# Side-chain choices in a minibinder for the Upf1 CH-rich domain

Target, the CH-rich domain of Caenorhabditis elegans Upf1 (Regulator of nonsense transcripts 1): EQKLPEHACRYCGISDPLCVAKCTVCRKWFCNSNDGTSGGHIVHHMVRSQHKEAYTHKDSPCGDTQLECYRCGSKNVFNLGFIPGKKDQVVVIICRTPCASIAFQNDDNWSPEDWKSVIAEKQLLSWIVNVPSEEQVARARKITATQAVRMEELWRDH

Starting minibinder, 94 residues: RRRRGLTIVFMRHTERDGSRGLLAIVIADSGRVWRIYVRLDDNDDYRVPREIEGKDGIYRQPEAVRASTRRDALDAIADALERLLSGELKPEPQ

Backbone model:
Amino acid sequence: EQKLPEHACRYCGISDPLCVAKCTVCRKWFCNSNDGTSGGHIVHHMVRSQHKEAYTHKDSPCGDTQLECYRCGSKNVFNLGFIPGKKDQVVVIICRTPCASIAFQNDDNWSPEDWKSVIAEKQLLSWIVNVPSEEQVARARKITATQAVRMEELWRDH
Amino acid sequence: RRRRGLTIVFMRHTERDGSRGLLAIVIADSGRVWRIYVRLDDNDDYRVPREIEGKDGIYRQPEAVRASTRRDALDAIADALERLLSGELKPEPQ
Repeated sequence: EQKLPEHACRYCGISDPLCVAKCTVCRKWFCNSNDGTSGGHIVHHMVRSQHKEAYTHKDSPCGDTQLECYRCGSKNVFNLGFIPGKKDQVVVIICRTPCASIAFQNDDNWSPEDWKSVIAEKQLLSWIVNVPSEEQVARARKITATQAVRMEELWRDH
Repeated sequence: RRRRGLTIVFMRHTERDGSRGLLAIVIADSGRVWRIYVRLDDNDDYRVPREIEGKDGIYRQPEAVRASTRRDALDAIADALERLLSGELKPEPQ
């Protein structure tokens, strides 16, 4: 059997650079699929492991970087979001609390409803990490939510 | 801020040595992508680099810009974007 590249999703093996993100705490890669594990694999891993930081692949649109708040540098993706520009051309990655809350107080043009999380429907937003295609998922290793939880338990004990 | 069919994503960027910076990701309607890594130096001045990372290679500006404020750094990024869009800068393959 052929070895998978280092950035292959540790659950299912999908390795498209556009579709994977790295957990910076444990350095394992996971894809952004929505294949019945109760969310995308990267989000499922972060929830199950209590790791909260993600790094994008150098060949992805965001490039070789960790997601972090524009203002304070917070890396907690469960608290990260963005505020769309008034003309939909500028997007600032910013944590909901405290940084976006401060911005709302200091700018009459912003409201709390304008902030949107980088996690929607238990997946990272598709423009940050692409969602694998149905064909990619069909070719991938099939993983149930129970199996993913087992893998996380084994990794934690190791 | 002038708009020309671009989407610009800003986030903080932490360099490998731990120093702070900014990342501007520029996405054109054509699908072209550029990334501008702006570094804060020891004096909290922004260094907007000569090198702009593009999907098709490295684009080089005439000179780097050192800016003492975030606003001046953003203006320098806007100037870089105009050079990219006008075709003044050409990529060099890596």

The site centres on target strand V90 to I93, which pairs with the binder's first strand through backbone hydrogen bonds. Binder side chains also reach target W127 and a loop carrying C62, T65, L67, E68 and Y70.

All structures and outcomes here are computed rather than measured, with each effect coming from a comparison of predicted interfaces. Each variant is made from and compared with the parent, the best design so far. Mutations are always in the binder.

## The paired strand and its neighbours

Variant 1. Would you rate R to N at position 3, I to T at 8, R to Y at 12 and Y to K at 37 as positive, negative or null for predicted affinity?

Prediction: Negative, most likely. Binder N3 and T8 keep the old hydrogen bonds, Y12 trades target C72 for E68, and K37 has no steady contact. Binder F10 also leaves target Y70, which may contribute, but no single mutation can be blamed.

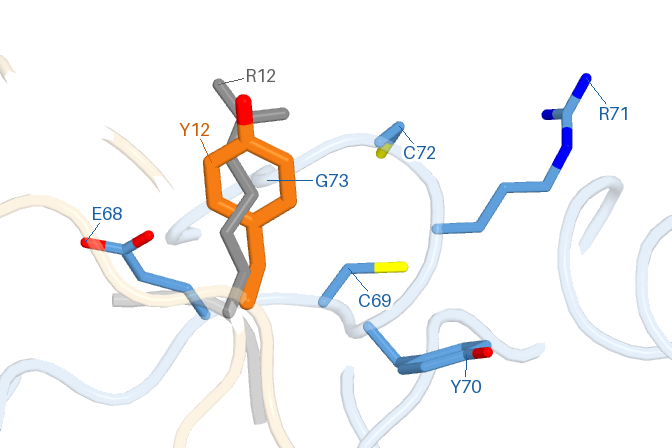
R to Y at position 12 near target E68, Y70 and C72, with the old side chain gray, the new one orange and target residues blue. Each close-up shows one of several predicted models, with close polar atoms joined by dashes; some don't hold up in repeat predictions, and the text doesn't count them.

Variant 2. Do R to Y at position 3, F to V at 10 and T to Y at 14 cost us any predicted binding?

Prediction: No cost; binding should hold, and the parent stays. In a shifted pose, binder Y3 rests against target P84, Q89 and V91, while V10 exchanges target Y70 and V90 for V92. Position 14 loses its hydrogen bonds to target E68, so gains and losses may cancel.

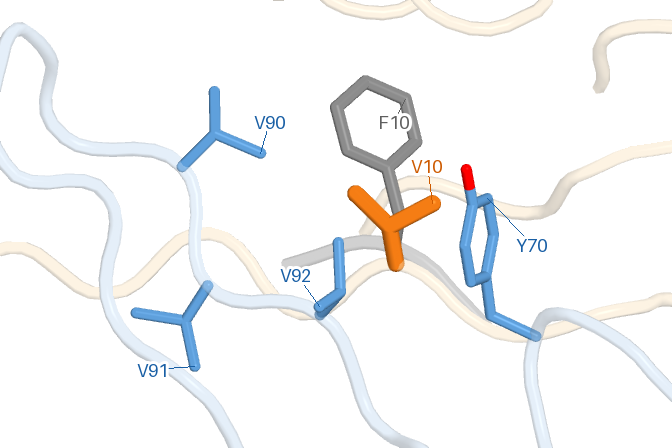
F to V at position 10, with target Y70, V90 and V92.

Variant 3. Is F to M at position 10 neutral for predicted binding?

Prediction: No, it is highly beneficial, and this becomes the parent. Binder M10 keeps the strand pairing and the contacts with target Y70 and V90, and adds V92. Flexible methionine may fit this hydrophobic patch better than a rigid ring. The binder helix also gains contacts: its R71 forms a salt bridge with target D107, and its L74 meets target W110.

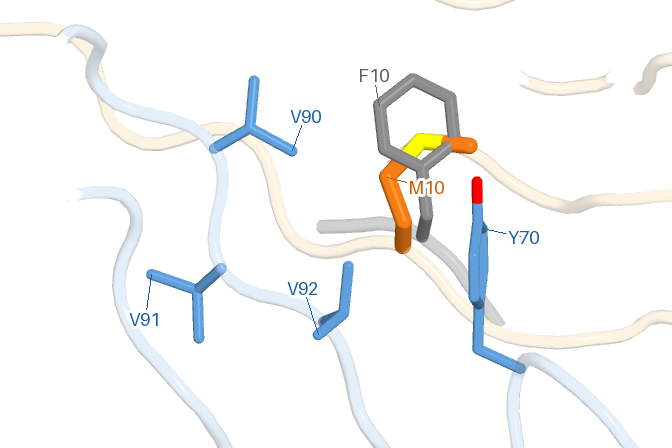
F to M at position 10, with target Y70, V90 and V92.

## The helix alongside the strand

Variant 4. Is the variant with R to N at position 70 expected to bind worse than the parent?

Prediction: No, they are comparable, and the parent stays. Binder R70 lies against target Y70 and hydrogen-bonds to the backbone of target R71, whereas the shorter asparagine only grazes that tyrosine. Those contacts seem dispensable here, or are offset by new ones from binder R2 and T7.

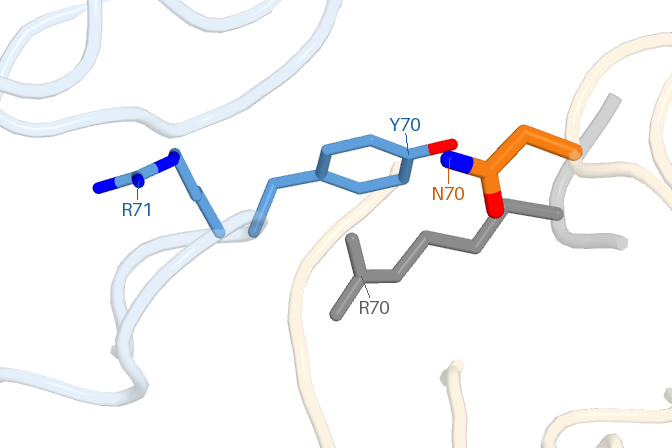
R to N at position 70, with target Y70 and R71.

Variant 5. How do I to Y at position 8, M to V at 10, R to V at 35 and L to I at 74 stack up against the parent?

Prediction: Far behind it. Position 8 loses target V90 and a backbone bond to Q89, position 10 loses target V92, and position 35 loses target G63. Binder I74 adds target Y70 and V90, apparently too little to offset a less complete strand pairing.

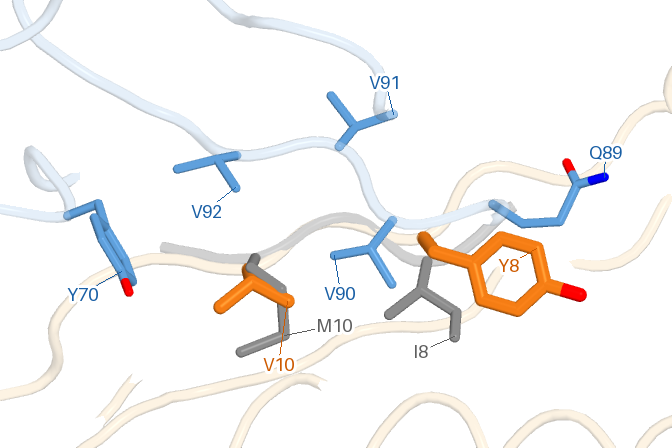
M to V at position 10 and I to Y at 8, with target Y70 and Q89 to V92.

Variant 6. Would M to F at position 10, R to V at 12, I to V at 25 and R to V at 71 be expected to mature affinity?

Prediction: No, they erode it severely. No reliable complex emerges, so new contacts cannot be read. The mutations undo the favorable methionine and shorten side chains that reached target Y70, C62 and D107, plausibly removing several supports at once.

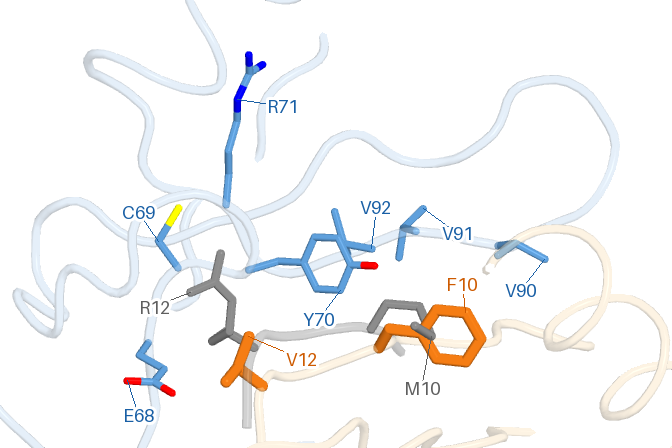
M to F at position 10 and R to V at 12, with target E68 to R71 and V90 to V92.

Variant 7. Are I to F at position 8, H to K at 13 and L to W at 74 positive, negative or null for predicted affinity?

Prediction: Strongly negative, most likely. Binder W74 keeps target W110 and adds Y70, G85, K86 and V92, while binder K13 stays peripheral. However, binder F8 lacks the backbone bond to target Q89, and M10 leaves target Y70 and V90. The larger rings may crowd the strand's packing.

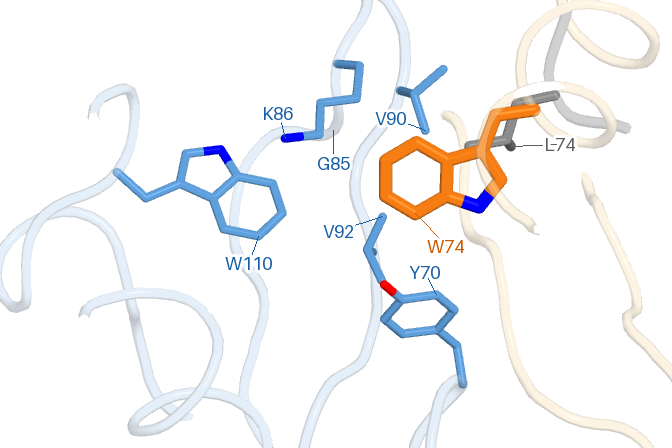
L to W at position 74, with target Y70, K86, V92 and W110.

## Along the first strand

Variant 8. Do I to R at position 8, V to I at 9 and M to I at 10 cost us any predicted binding?

Prediction: Yes, a great deal is lost. The pose shifts: binder I9 takes over position 8's pairing with target V91, and I10 moves to target C62, I93 and W127. This suggests a slipped strand, perhaps because charged arginine suits the spot beside target V90 poorly.

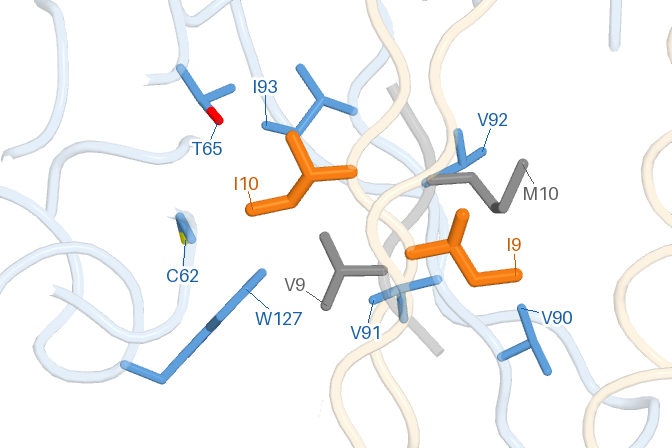
M to I at position 10 and V to I at 9, with target C62, V90 to I93 and W127.

Variant 9. Is H to E at position 13 neutral as far as predicted binding goes?

Prediction: No, it is very detrimental. Histidine only brushes target T65 and E68, and the glutamate gains a backbone hydrogen bond to the latter. Yet binder M10 loses target V90, and M11 loses target I93. A negative charge near the target's acidic E68 may unsettle the strand.

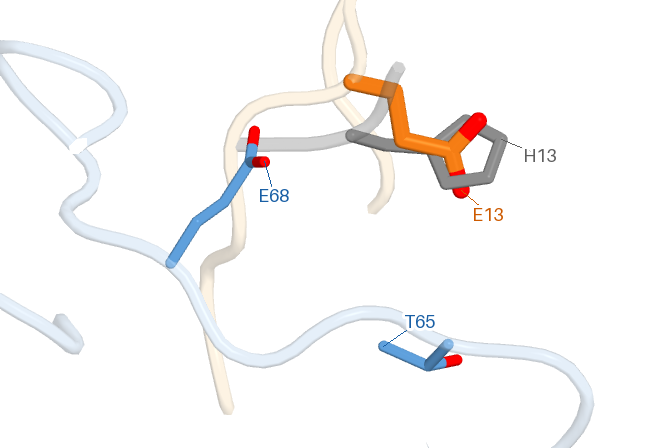
H to E at position 13, with target T65 and E68.

Variant 10. Is the variant with I to M at position 8 expected to bind worse than the parent?

Prediction: Yes, far worse. Both residues pair with target Q89 and V91 and touch V90, so the local contacts do not explain it. Nearby, binder M10 loses target V90 and binder R12 rearranges its polar contacts.

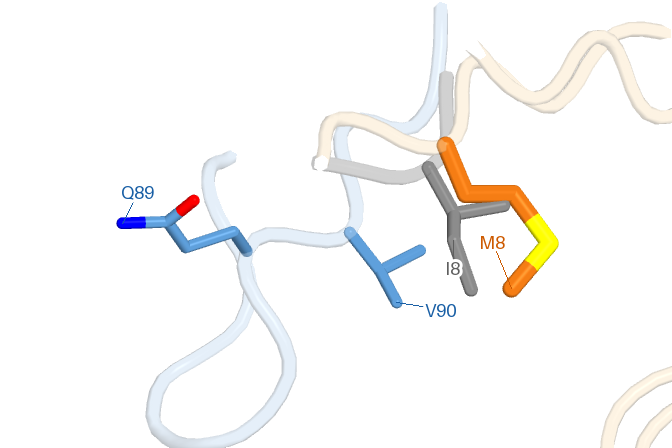
I to M at position 8, with target Q89 and V90.

Variant 11. How do I to S at position 8, V to M at 9, H to R at 13 and R to Y at 35 compare with the parent?

Prediction: Far behind it. The binder cannot be placed with confidence. In the parent, positions 8 and 9 cover target V90, I93 and W127 with beta-branched residues, which favor strands. Losing both might weaken the pairing, though the other mutations could matter too.

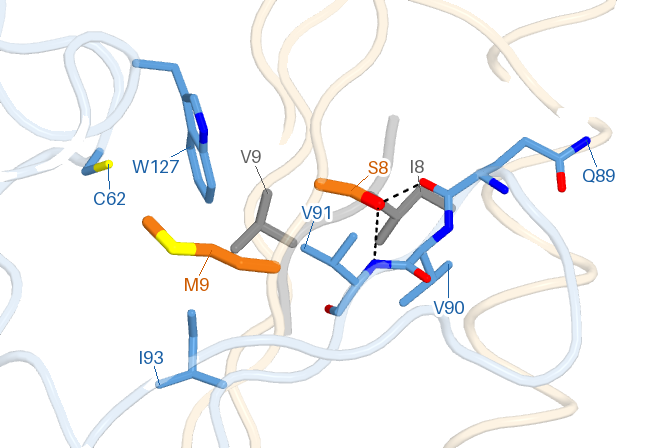
I to S at position 8 and V to M at 9, with target V90, I93 and W127.

Variant 12. Would M to V at position 11 be expected to mature affinity?

Prediction: No, it erodes affinity. Binder M11 spans target L67 and I93, whereas valine reaches only the latter. A longer hydrophobic side chain seems necessary to bridge the target's loop and strand.

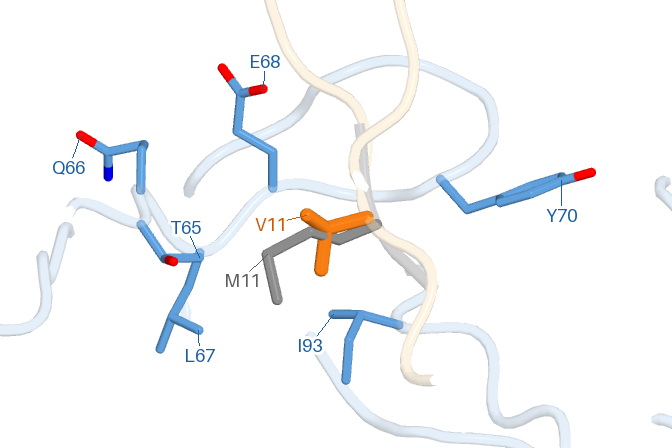
M to V at position 11, with target T65, L67 and I93.

Variant 13. Would you rate V to I at position 9, H to E at 13 and V to L at 48 as positive, negative or null for predicted affinity?

Prediction: Strongly negative, most likely. No dependable pose results. In the parent, V9 touches target I93 and W127, while binder V48 has no lasting contact. Glutamate at 13 is the leading suspect, since it is damaging alone.

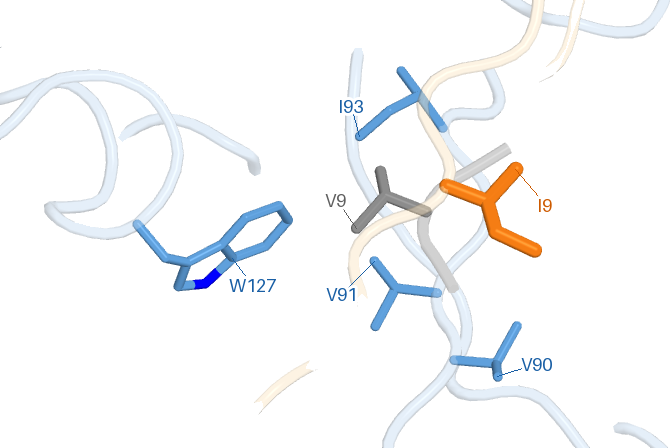
V to I at position 9, with target V91, I93 and W127.

## The sheet against the target loop

Variant 14. Does L to M at position 23 cost us any predicted binding?

Prediction: Yes, binding is lost. Binder L23 sits against target T65, and methionine does not hold that contact. The salt bridge from binder R71 to target D107 also disappears, so leucine may help position the binder as a whole.

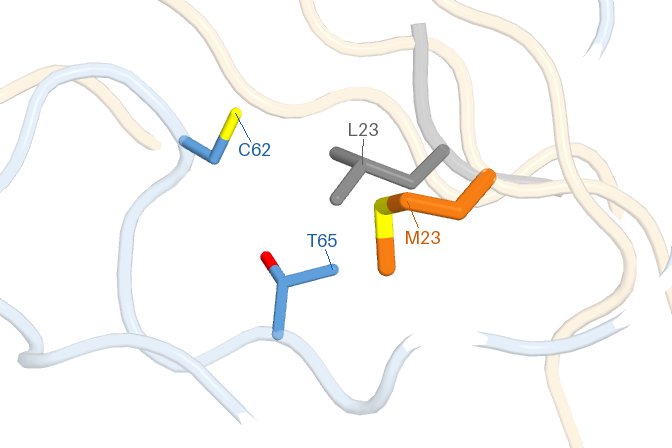
L to M at position 23, with target C62 and T65.

Variant 15. Are R to L at position 3, I to F at 27 and K to R at 55 neutral for predicted binding?

Prediction: No, they are beneficial, and all three pass into the new parent. None of the old residues holds a steady target contact. Now binder F27 meets target C62, R55 hydrogen-bonds to the backbone of target D59 and S60, and L3 skims target Q89. A wider grip on the loop plausibly explains the gain, though no mutation is isolated.

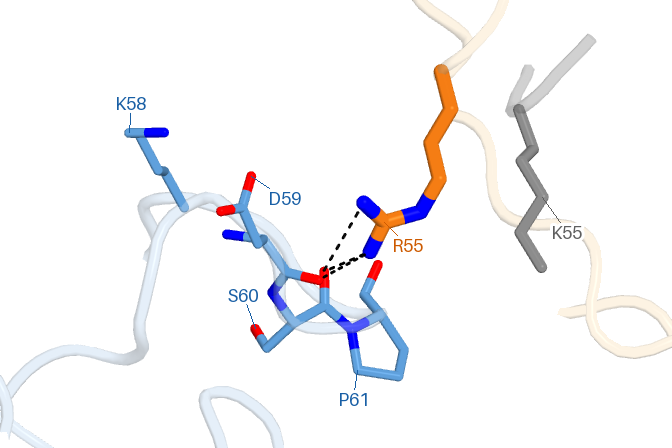
K to R at position 55, with target K58 to P61.

## Around target Y70 and V90

Variant 16. Is the variant with M to I at position 10, R to F at 70, A to I at 78 and L to A at 81 expected to bind worse than the parent?

Prediction: No, they are comparable, and the parent stays. Position 10 trades target Y70 for V92, I78 gains target V90, and position 81 remains off the interface. Binder F70 lies against target Y70 and W110 but lacks arginine's salt bridge to target D107. Added hydrophobic packing may balance lost polar bonds.

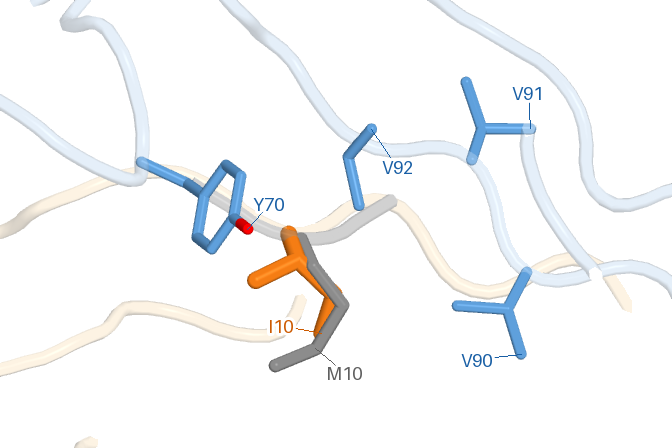
M to I at position 10, with target Y70, V90 and V92.

Variant 17. How do L to A at position 6, M to I at 10, H to E at 13 and R to P at 55 stack up against the parent?

Prediction: Far behind it. Binder A6 and E13 gain hydrogen bonds to target Q89 and T65 respectively, and I10 adds target V90. However, proline gives up the bonds to target D59 and S60. That loss and the previously harmful glutamate are the likelier causes.

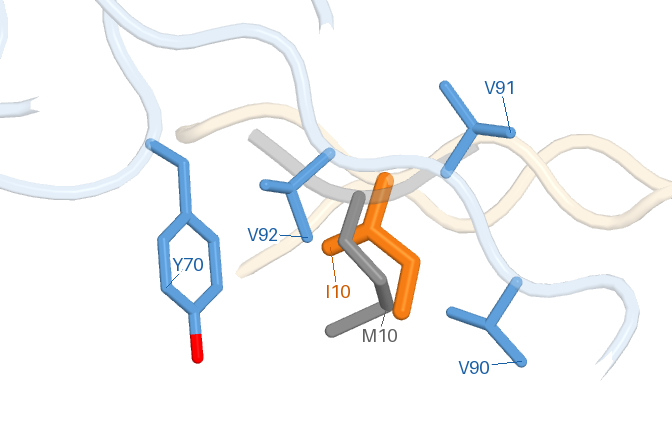
M to I at position 10, beside target Y70 and V90 to V92.

Variant 18. Would I to M at position 8, V to L at 9, R to Y at 12 and F to I at 27 be expected to mature affinity?

Prediction: No, affinity stays flat, and the parent is kept. Binder M8 preserves the pairing and L9 adds target V91. Binder Y12 loses hydrogen bonds to the backbone of target Y70 and R71, and I27 hardly reaches target C62. The contacts do not settle why methionine at 8 is tolerated here but not alone.

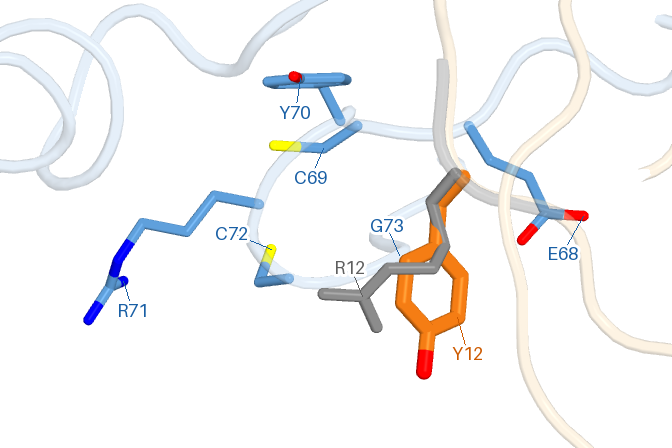
R to Y at position 12, with target E68, Y70 and G73.

Variant 19. Are M to I at position 10, R to F at 70, L to R at 74 and A to I at 78 positive, negative or null for predicted affinity?

Prediction: Slightly positive, most likely, and all four are carried forward. Binder I10 and I78 touch target V90, while F70 gives up arginine's polar bonds and covers target Y70, V92 and W110. Binder R74 keeps leucine's contact with target V90, adding W110 and a salt bridge to D88. That charge pairing may give the edge over variant 16, but the two also differ at position 81.

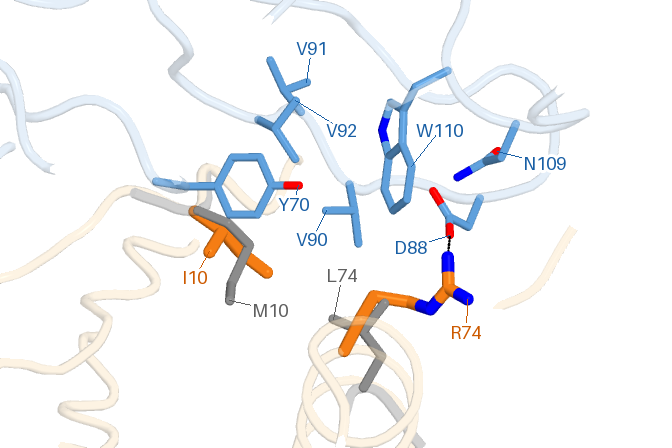
M to I at position 10 and L to R at 74, with target Y70, D88, V90 and W110.

## The whole interface

Variant 19 is the best design overall. It is predicted to be far better than the start, with a confidently modelled interface.

Its sequence: RRLRGLTIVIMRHTERDGSRGLLAIVFADSGRVWRIYVRLDDNDDYRVPREIEGRDGIYRQPEAVRASTFRDARDAIIDALERLLSGELKPEPQ

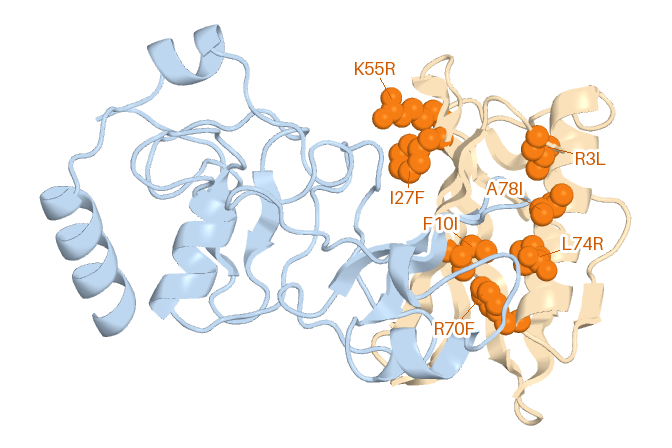
The final complex, with the target pale blue, the binder pale orange and side chains that differ from the start as orange spheres.

The predictions favor a binder strand whose positions 8 and 10 pair with the backbone of target Q89, V91 and I93. Isoleucine at 8 and valine at 9 are the safest choices. Position 10 prefers methionine to phenylalanine, with isoleucine workable alongside the helix mutations. Position 11 favors a long hydrophobic side chain reaching target L67 and I93.

On the loop side, the predictions favor leucine at 23 and the combination that includes phenylalanine at 27 and arginine at 55. On the helix, they slightly favor a set with an aromatic at 70 by target Y70 and W110, arginine at 74 by target D88, and isoleucine at 78 by target V90.

They argue against glutamate at 13, valine at 11, methionine at 23 and methionine alone at 8. Combinations that disturb the strand pairing tend to fare poorly, even when they add contacts elsewhere.